# Reshaping a minibinder against a limpet CARD protein

Let's begin with a glutamate. It sat on a helix of our target, a CARD domain-containing protein from the limpet Patella caerulea, and both ends of an 86-residue minibinder gathered around it. Every structure and binding effect here came from a model's predictions, so experiments might tell a different story.

Here is the target: MATEDERSRGRMNDSDYDVIQRNTPYLREQLIGKDIVDIMFAKHIINRDQVVEVDKQMKKSRPEGIRVLLGFLMDSGGVNAMEPFIECLNDAGFKHVADKLKRDRQVTADAKYVD

And here is the starting binder: SFDDLSDAEQFRRQYAAMIAFLREYGAAHGGEELLAMGRELRDAVDDPAVSDQDVEDIYESIDRAIRKNDEVYSAFHDYQQAYLHR

Computed backbone of the complex, before any changes:
Amino acid sequence: MATEDERSRGRMNDSDYDVIQRNTPYLREQLIGKDIVDIMFAKHIINRDQVVEVDKQMKKSRPEGIRVLLGFLMDSGGVNAMEPFIECLNDAGFKHVADKLKRDRQVTADAKYVD
Amino acid sequence: SFDDLSDAEQFRRQYAAMIAFLREYGAAHGGEELLAMGRELRDAVDDPAVSDQDVEDIYESIDRAIRKNDEVYSAFHDYQQAYLHR
Repeated sequence: MATEDERSRGRMNDSDYDVIQRNTPYLREQLIGKDIVDIMFAKHIINRDQVVEVDKQMKKSRPEGIRVLLGFLMDSGGVNAMEPFIECLNDAGFKHVADKLKRDRQVTADAKYVD
Repeated sequence: SFDDLSDAEQFRRQYAAMIAFLREYGAAHGGEELLAMGRELRDAVDDPAVSDQDVEDIYESIDRAIRKNDEVYSAFHDYQQAYLHR
């Protein structure tokens, strides 16, 4: 009996996808430790198989593990996954990262109206 | 640029940034625990008997510890950005 939690939640919306993509080098630099992965699982952004894969990659290379995690977030975390992802960052203690993503999200929205 | 460095070179610079931050910030704020953490990481980095993974584990433990204090971690972030991307 499969539940909604066992299926992909869908691709992140284009605007938020672009924010994460532009910030991938920064996120790979700033994010460290397993806390963020466990919180994302608890919030249903990623599933158990994805946690296992991220943990495996983090043992090889911290930045590669984060890159894999971000790929799961962007491609299968859900259309509106940015909001719970920012909550995860705050819960794990990465407030400066959460604040930067909030700012860049707003800058992207403002650029749309100015251009 | 920092992003063009190999993983090993990036890690060395990140360790150096943390060591420098803990020494300077700890000294400025009377933070004996911060000073002790900085010495621990420096000693591990300088010790050829300490594996790369053990150094990384110490770094992650220190990062997690200072992340519990928003003011300290925000200061670290600003310091690290300047240090890594000068």

That glutamate was the target's Glu29. Around it, the target offered Arg62 and Pro63 to the binder's first helix, Ile32 and Asp35 to its third, and Tyr26, Phe94 and His96 to its fourth. Each step made substitutions in the best design so far, which I'll call the parent. Substitutions always refer to the binder.

## Step 1: F2Y

F2Y, in the binder's opening loop, was predicted to impair binding severely. Phe2 had rested against the target's Glu29, and with tyrosine the binder could not be placed reliably. That was a surprising response to one added hydroxyl, and the contacts did not explain it. The starting design remained the parent.

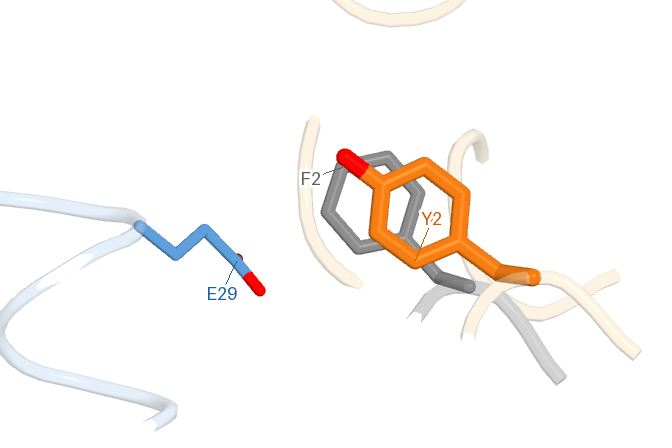
F2Y overlaid on the parent's pose beside target Glu29, with the old side chain gray, the new one orange and the target blue. Each close-up shows one of several predicted models, with close polar atoms joined by dashes; some don't hold up in repeat predictions, and the text doesn't count them.

## Step 2: F2Y+E32P+D63S

The same tyrosine as part of F2Y+E32P+D63S was predicted to improve binding. Tyr2 lay against target Glu29, as phenylalanine had. The binder's position 32, in helix 2, had no lasting target contact as either glutamate or proline. In helix 3, Asp63 had leaned on target Ile32, which the smaller serine only grazed, and binder Arg67 lost its salt bridge to target Asp35.

Removing a charge beside a hydrophobic residue may have helped, or proline may have adjusted the binder's shape, but neither was tried alone. All three substitutions went into the new parent.

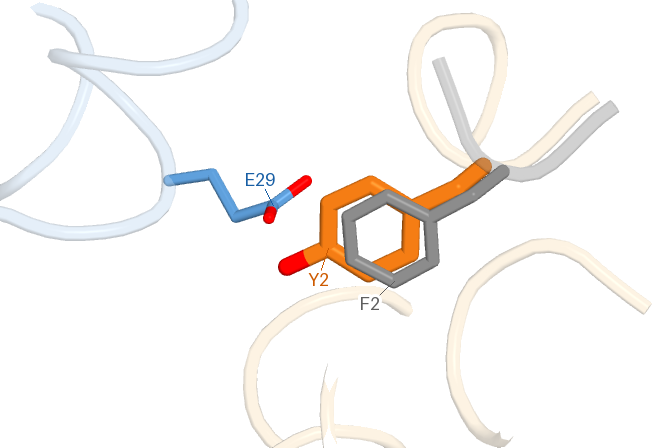
F2Y beside the target's Glu29.

## Step 3: F11D+H77F+H85R

F11D+H77F+H85R was predicted to impair binding greatly. Phe11, in helix 1, had covered target Arg62 and Pro63. In helix 4, His77 had hydrogen-bonded to target Tyr26, and His85 to target Glu29. Aspartate removed a nonpolar surface, phenylalanine could not keep histidine's bond, and arginine changed reach and charge. With no dependable pose, I can't separate those effects.

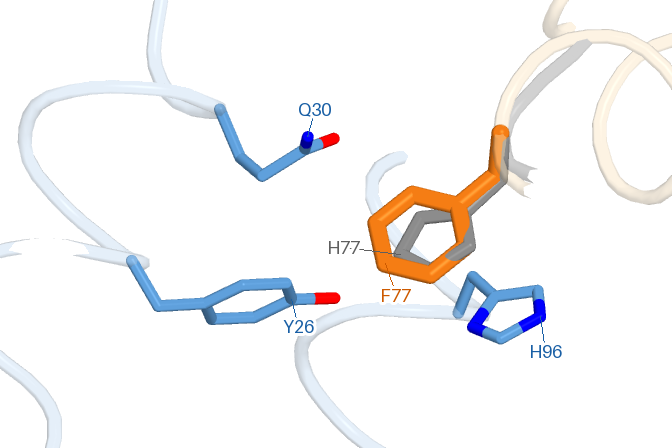
H77F overlaid on the parent's pose, with target Tyr26, Gln30 and His96.

## Step 4: D78Q

Exchanging an acid for an amide in helix 4, D78Q, was predicted to impair binding sharply. Neither side chain held a steady contact with the target. Elsewhere, binder Asp7 gained a salt bridge to target Arg28, and binder Asp3 no longer sat near the like charge of target Glu29. Both changes looked favorable, so the contacts left this result unexplained.

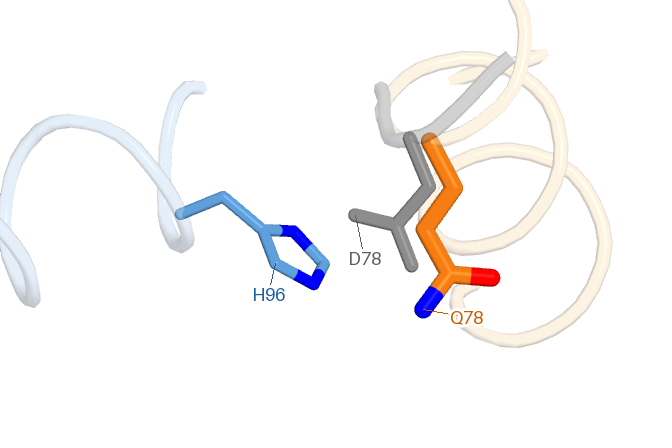
D78Q, shown with the target's His96.

## Step 5: D3L

Back in the opening loop, D3L was predicted to impair binding. Leucine removed the negative charge near target Glu29 and settled against target Pro25, while binder Ser74 gained a hydrogen bond to target His96. You might have expected a benefit from that. Perhaps aspartate served the binder's own structure near the start of helix 1, although the interface gave no evidence for this.

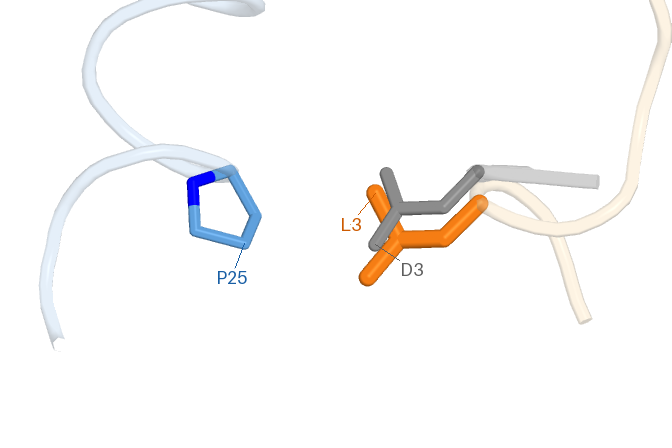
D3L next to the target's Pro25.

## Step 6: D78I

With D78I, the prediction was for heavily impaired binding. Isoleucine, like aspartate, made no persistent target contact, but the binder shifted its pose. Both a polar and a hydrophobic replacement had now fared badly here, which suggested that the aspartate mattered indirectly, possibly through its charge or its influence on helix 4.

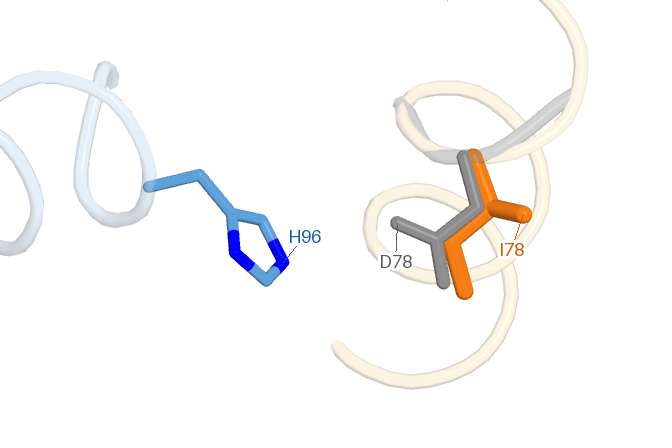
D78I, shown with the target's His96.

## Step 7: Q14M+E60K+R67F

Together, Q14M+E60K+R67F were predicted to impair binding severely. Gln14, in helix 1, had hydrogen-bonded to the target's Arg62 and the backbone of its Glu29. In helix 3, Glu60 had touched target Ile32 and Gly33, and Arg67 had lain along target Gly93 and Phe94. No trustworthy pose emerged. Losing the amide, reversing a charge or replacing a flexible arginine with a ring could each have contributed.

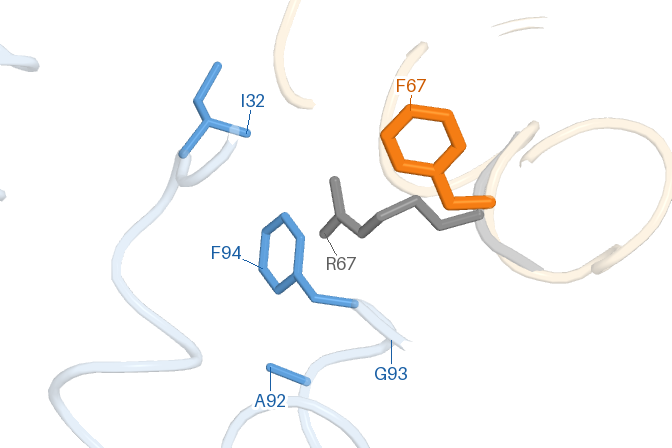
R67F overlaid on the parent's pose, with target Ile32, Ala92, Gly93 and Phe94.

## Step 8: Y59F

Y59F, which removed a hydroxyl from helix 3, was predicted to impair binding. Both rings sat against target Ile32, so no lost contact accounted for the difference. The hydroxyl may have suited the polar surroundings of that hydrophobic spot.

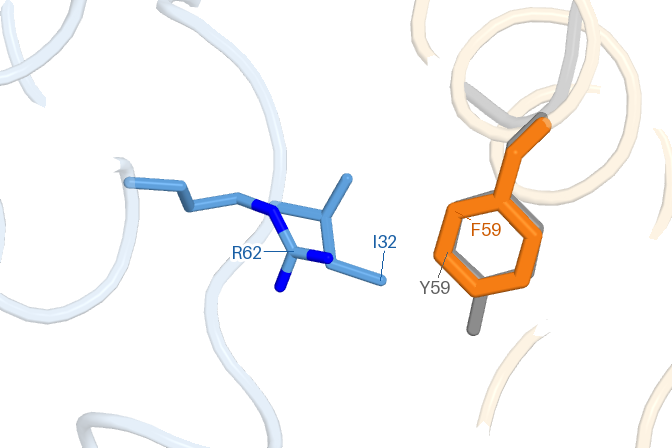
Y59F with the target's Ile32 and Arg62.

## Step 9: F11V

A smaller side chain in helix 1, F11V, was predicted to improve binding. Phenylalanine had spanned target Arg62 and Pro63, whereas valine met only the proline. Meanwhile, target Arg28 gained a salt bridge from binder Asp7 and a hydrogen bond from binder Gln10, though Asp7 also came near the like charge of target Glu64.

My reading is that valine kept a nonpolar contact while letting its neighbors settle against the target. This design became the parent, and in it the salt bridge between binder Arg67 and target Asp35 was present again.

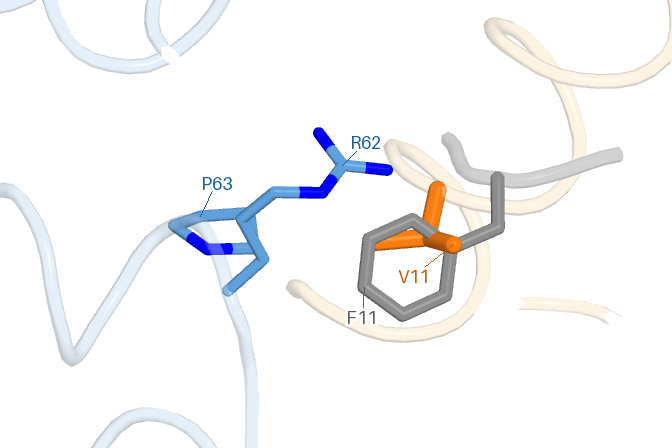
F11V with the target's Arg62 and Pro63.

## Step 10: Q10M+Y73Q+Q81D

Q10M+Y73Q+Q81D was predicted to impair binding by a wide margin. Met10 traded the hydrogen bond to target Arg28 for contact with target Pro63. In helix 4, Tyr73 had stretched across target Phe94, Lys95 and His96, while glutamine merely brushed Gly93 and Phe94. Gln81 had touched target Tyr26 and bonded to target Gln30, while aspartate brought a negative charge near target Glu29. Lost aromatic packing and new repulsion were both plausible causes.

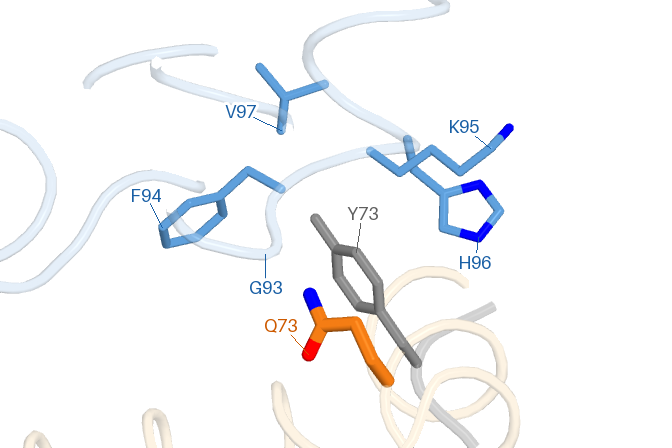
Y73Q with the target's Gly93, Phe94, Lys95, His96 and Val97.

## Step 11: E56Y

In helix 3, E56Y was predicted to impair binding. Glu56 had formed a salt bridge with target Arg62. Tyrosine still touched that arginine, reached target Ile32 and hydrogen-bonded to the backbone of target Gly33. However, binder Gln10 and Gln81 lost their bonds to target Arg28 and Gln30. The new contacts apparently did not repay the loss of the charge pair and the changes elsewhere.

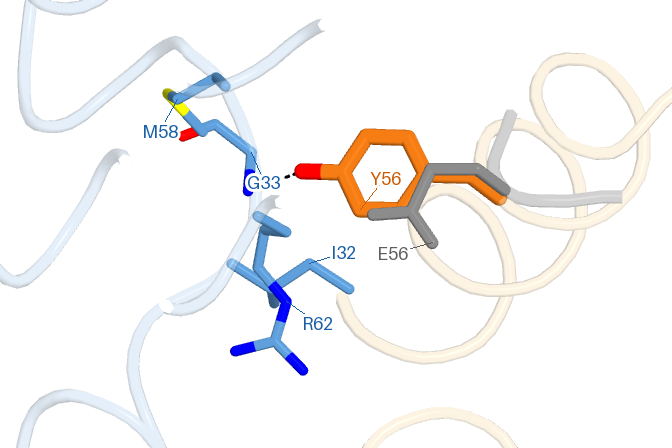
E56Y among the target's Ile32, Gly33, Met58 and Arg62.

## Step 12: H77D+Q81W+H85Y

The helix 4 substitutions H77D+Q81W+H85Y were predicted to impair binding strongly. Asp77 bonded to target Tyr26 and Gln30 but gave up histidine's contact with target His96. Trp81 lay against target Tyr26 and Glu29 without glutamine's bond to Gln30. Tyr85 lost the bond to target Glu29, only skimming it and nearby Pro25.

The changes spread to helix 1, where Gln10 and Gln14 lost their bonds to target Arg28 and the Glu29 backbone. Binder Arg67 also swapped packing against target Gly93 for a backbone hydrogen bond. Together, the substitutions may have disturbed how the whole binder sat.

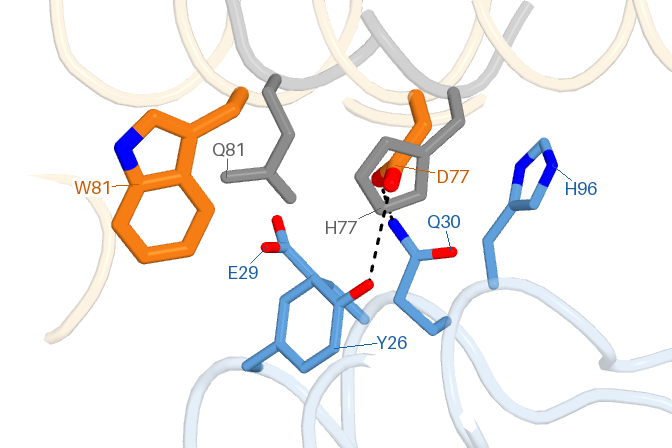
H77D+Q81W with the target's Tyr26, Glu29, Gln30 and His96.

## Step 13: Y2F

Restoring the original residue with Y2F left predicted binding essentially unchanged, and the parent kept its tyrosine. Either ring rested on target Glu29, so the hydroxyl mattered little in this background, unlike in step 1. Notice also that binder Gln10 lost its bond to target Arg28 at no evident cost, which cautions us against blaming that bond for other results.

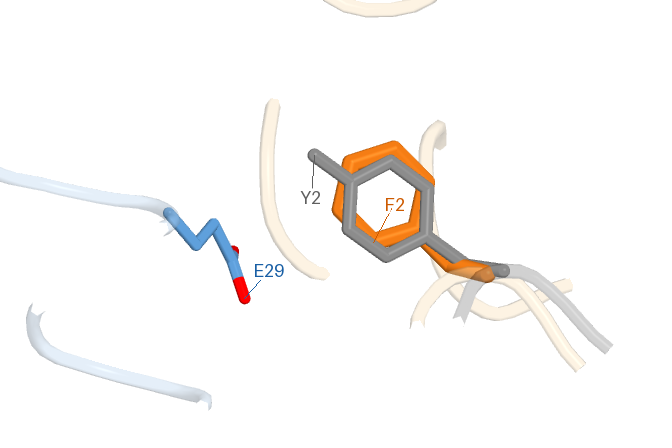
Y2F beside the target's Glu29.

## Step 14: R64Y+R67Y+H77T

For R64Y+R67Y+H77T, binding was predicted to be drastically impaired. Both helix 3 arginines had formed salt bridges with target Asp35, and Arg67 had also bonded to the backbone of target Ala92. Tyrosines could not supply that positive charge, and threonine was probably too short to reproduce His77's contacts with target Tyr26 and His96. The variant's placement was uncertain, so these remained inferences from the parent.

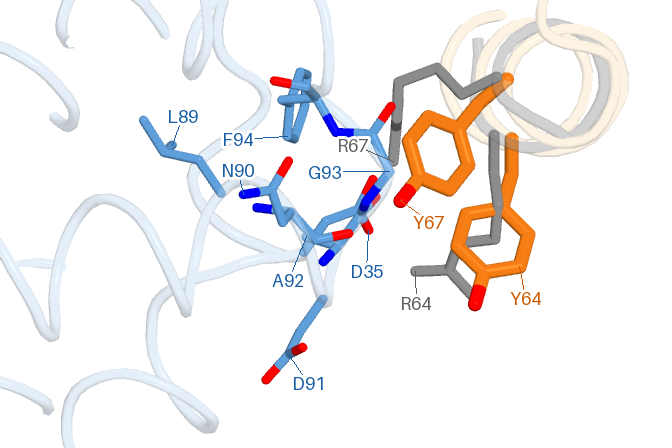
R64Y+R67Y overlaid on the parent's pose, with target Asp35 and the stretch from Leu89 to Phe94.

## Step 15: Q10L+D57E+L84Y

Q10L+D57E+L84Y was predicted to impair binding. Leu10 touched target Pro63 in place of glutamine's bond to target Arg28. Position 57, in helix 3, had no stable target contact before or after, and Tyr84, in helix 4, met target Glu29 as leucine had.

Elsewhere, binder Tyr2 and Glu60 reached target Pro25 and Lys34, respectively, but binder Tyr59 left target Ile32 and binder His85 lost its bond to Glu29. No single substitution could be blamed for that reshuffling.

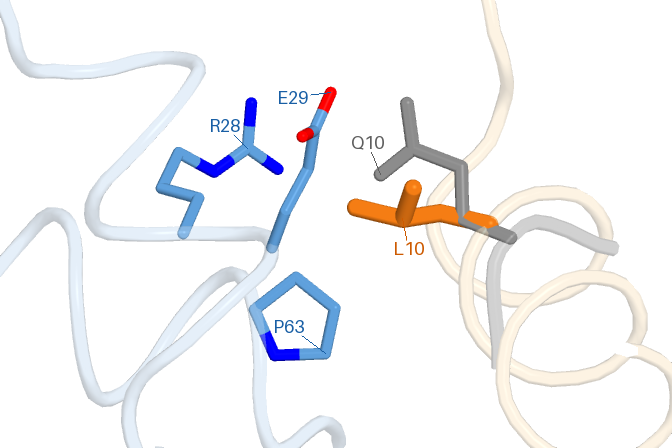
Q10L with the target's Arg28, Glu29 and Pro63.

## Step 16: Y2L

Replacing the opening loop's ring through Y2L was predicted to impair binding. Leucine scarcely reached target Glu29, where tyrosine had rested. Binder Gln10 moved from target Arg28 to Pro63, binder Gln81 lost its bond to target Gln30, and binder Glu60 picked up target Lys34. A flat ring probably covered the glutamate better than a branched chain did.

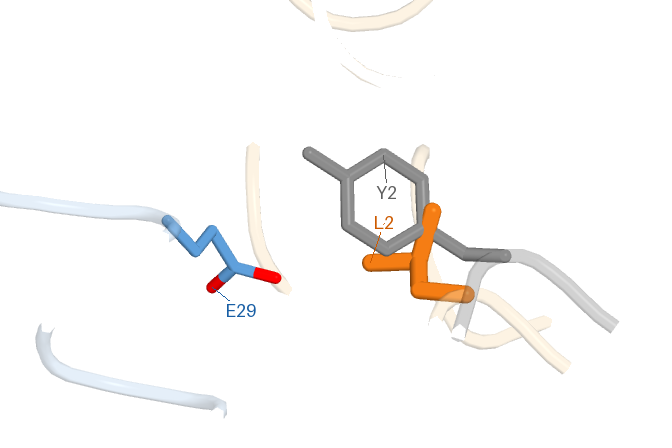
Y2L beside the target's Glu29.

## Step 17: Q14Y+E60Y+R67Q

The combination Q14Y+E60Y+R67Q was predicted to impair binding profoundly, and it yielded no convincing pose. Bulky rings replaced Gln14, which had linked target Glu29 and Arg62, and Glu60, which had bordered target Ile32. Glutamine at 67 stayed polar but lacked the charge to pair with target Asp35. The same positions had changed together in step 7, so their separate importance remained unknown.

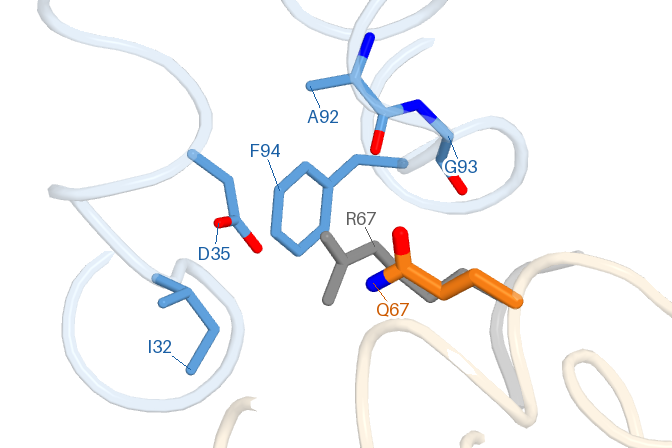
R67Q overlaid on the parent's pose, with target Ile32, Asp35, Ala92, Gly93 and Phe94.

## Step 18: Q14M+Y59F+H85Y

Q14M+Y59F+H85Y was predicted to impair binding greatly, again leaving the binder's position unresolved. Methionine could not reproduce Gln14's bonds to target Arg62 and the Glu29 backbone. Tyr59, against target Ile32 and Arg62, lost its hydroxyl, and His85, bonded to target Glu29, gave way to a larger ring. Y59F alone had been unfavorable in an earlier parent, and the other substitutions may have added to that cost.

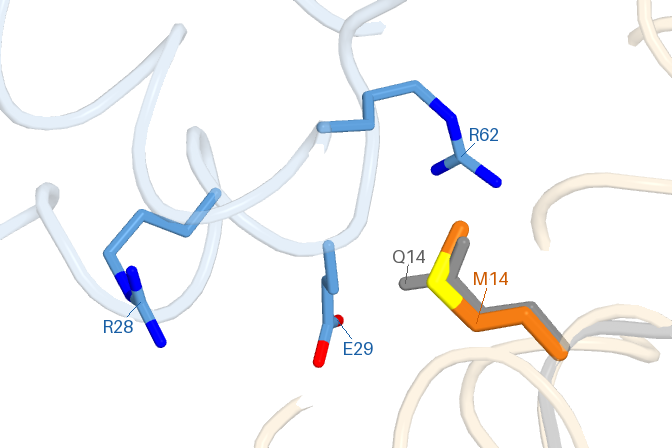
Q14M overlaid on the parent's pose, with target Arg28, Glu29 and Arg62.

## The design with F2Y+F11V+E32P+D63S

The best design overall came from step 9, carrying F2Y+E32P+D63S and then F11V. It was predicted to bind far better than the start, and its interface was modelled with confidence.

Here is its sequence: SYDDLSDAEQVRRQYAAMIAFLREYGAAHGGPELLAMGRELRDAVDDPAVSDQDVEDIYESISRAIRKNDEVYSAFHDYQQAYLHR

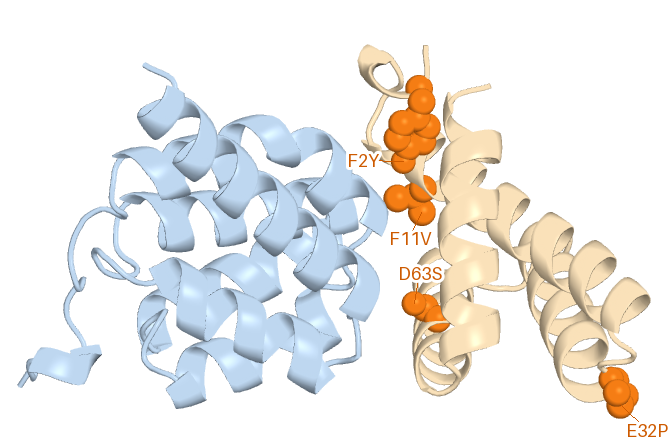
The whole final complex, with the target pale blue, the binder pale orange and the side chains that differ from the start as orange spheres.

## What this target asked of a binder

So what did the predictions favor? Around target Glu29, they favored an aromatic ring at binder position 2, with Leu84 alongside and hydrogen bonds from Gln14 and His85. Against target Pro63, a compact valine at binder position 11 did better than phenylalanine.

Along helix 3, the favored design matched charges, with Glu56 facing target Arg62, and Arg64 and Arg67 facing target Asp35, while Tyr59 and a small, neutral Ser63 met target Ile32. Along helix 4, it laid Tyr73 across target Phe94 to His96 and offered the hydrogen-bonding His77, Gln80 and Gln81 to target Tyr26 and Gln30. Single substitutions supported the preferences at binder positions 2, 11, 56 and 59, while the rest relied on grouped substitutions or modelled contacts alone.

The predictions argued against trading those charged and hydrogen-bonding partners for bulky rings, and possibly against adding an acid near target Glu29. They also favored keeping binder Asp3 and Asp78, although the contacts alone would have made both look safe to change.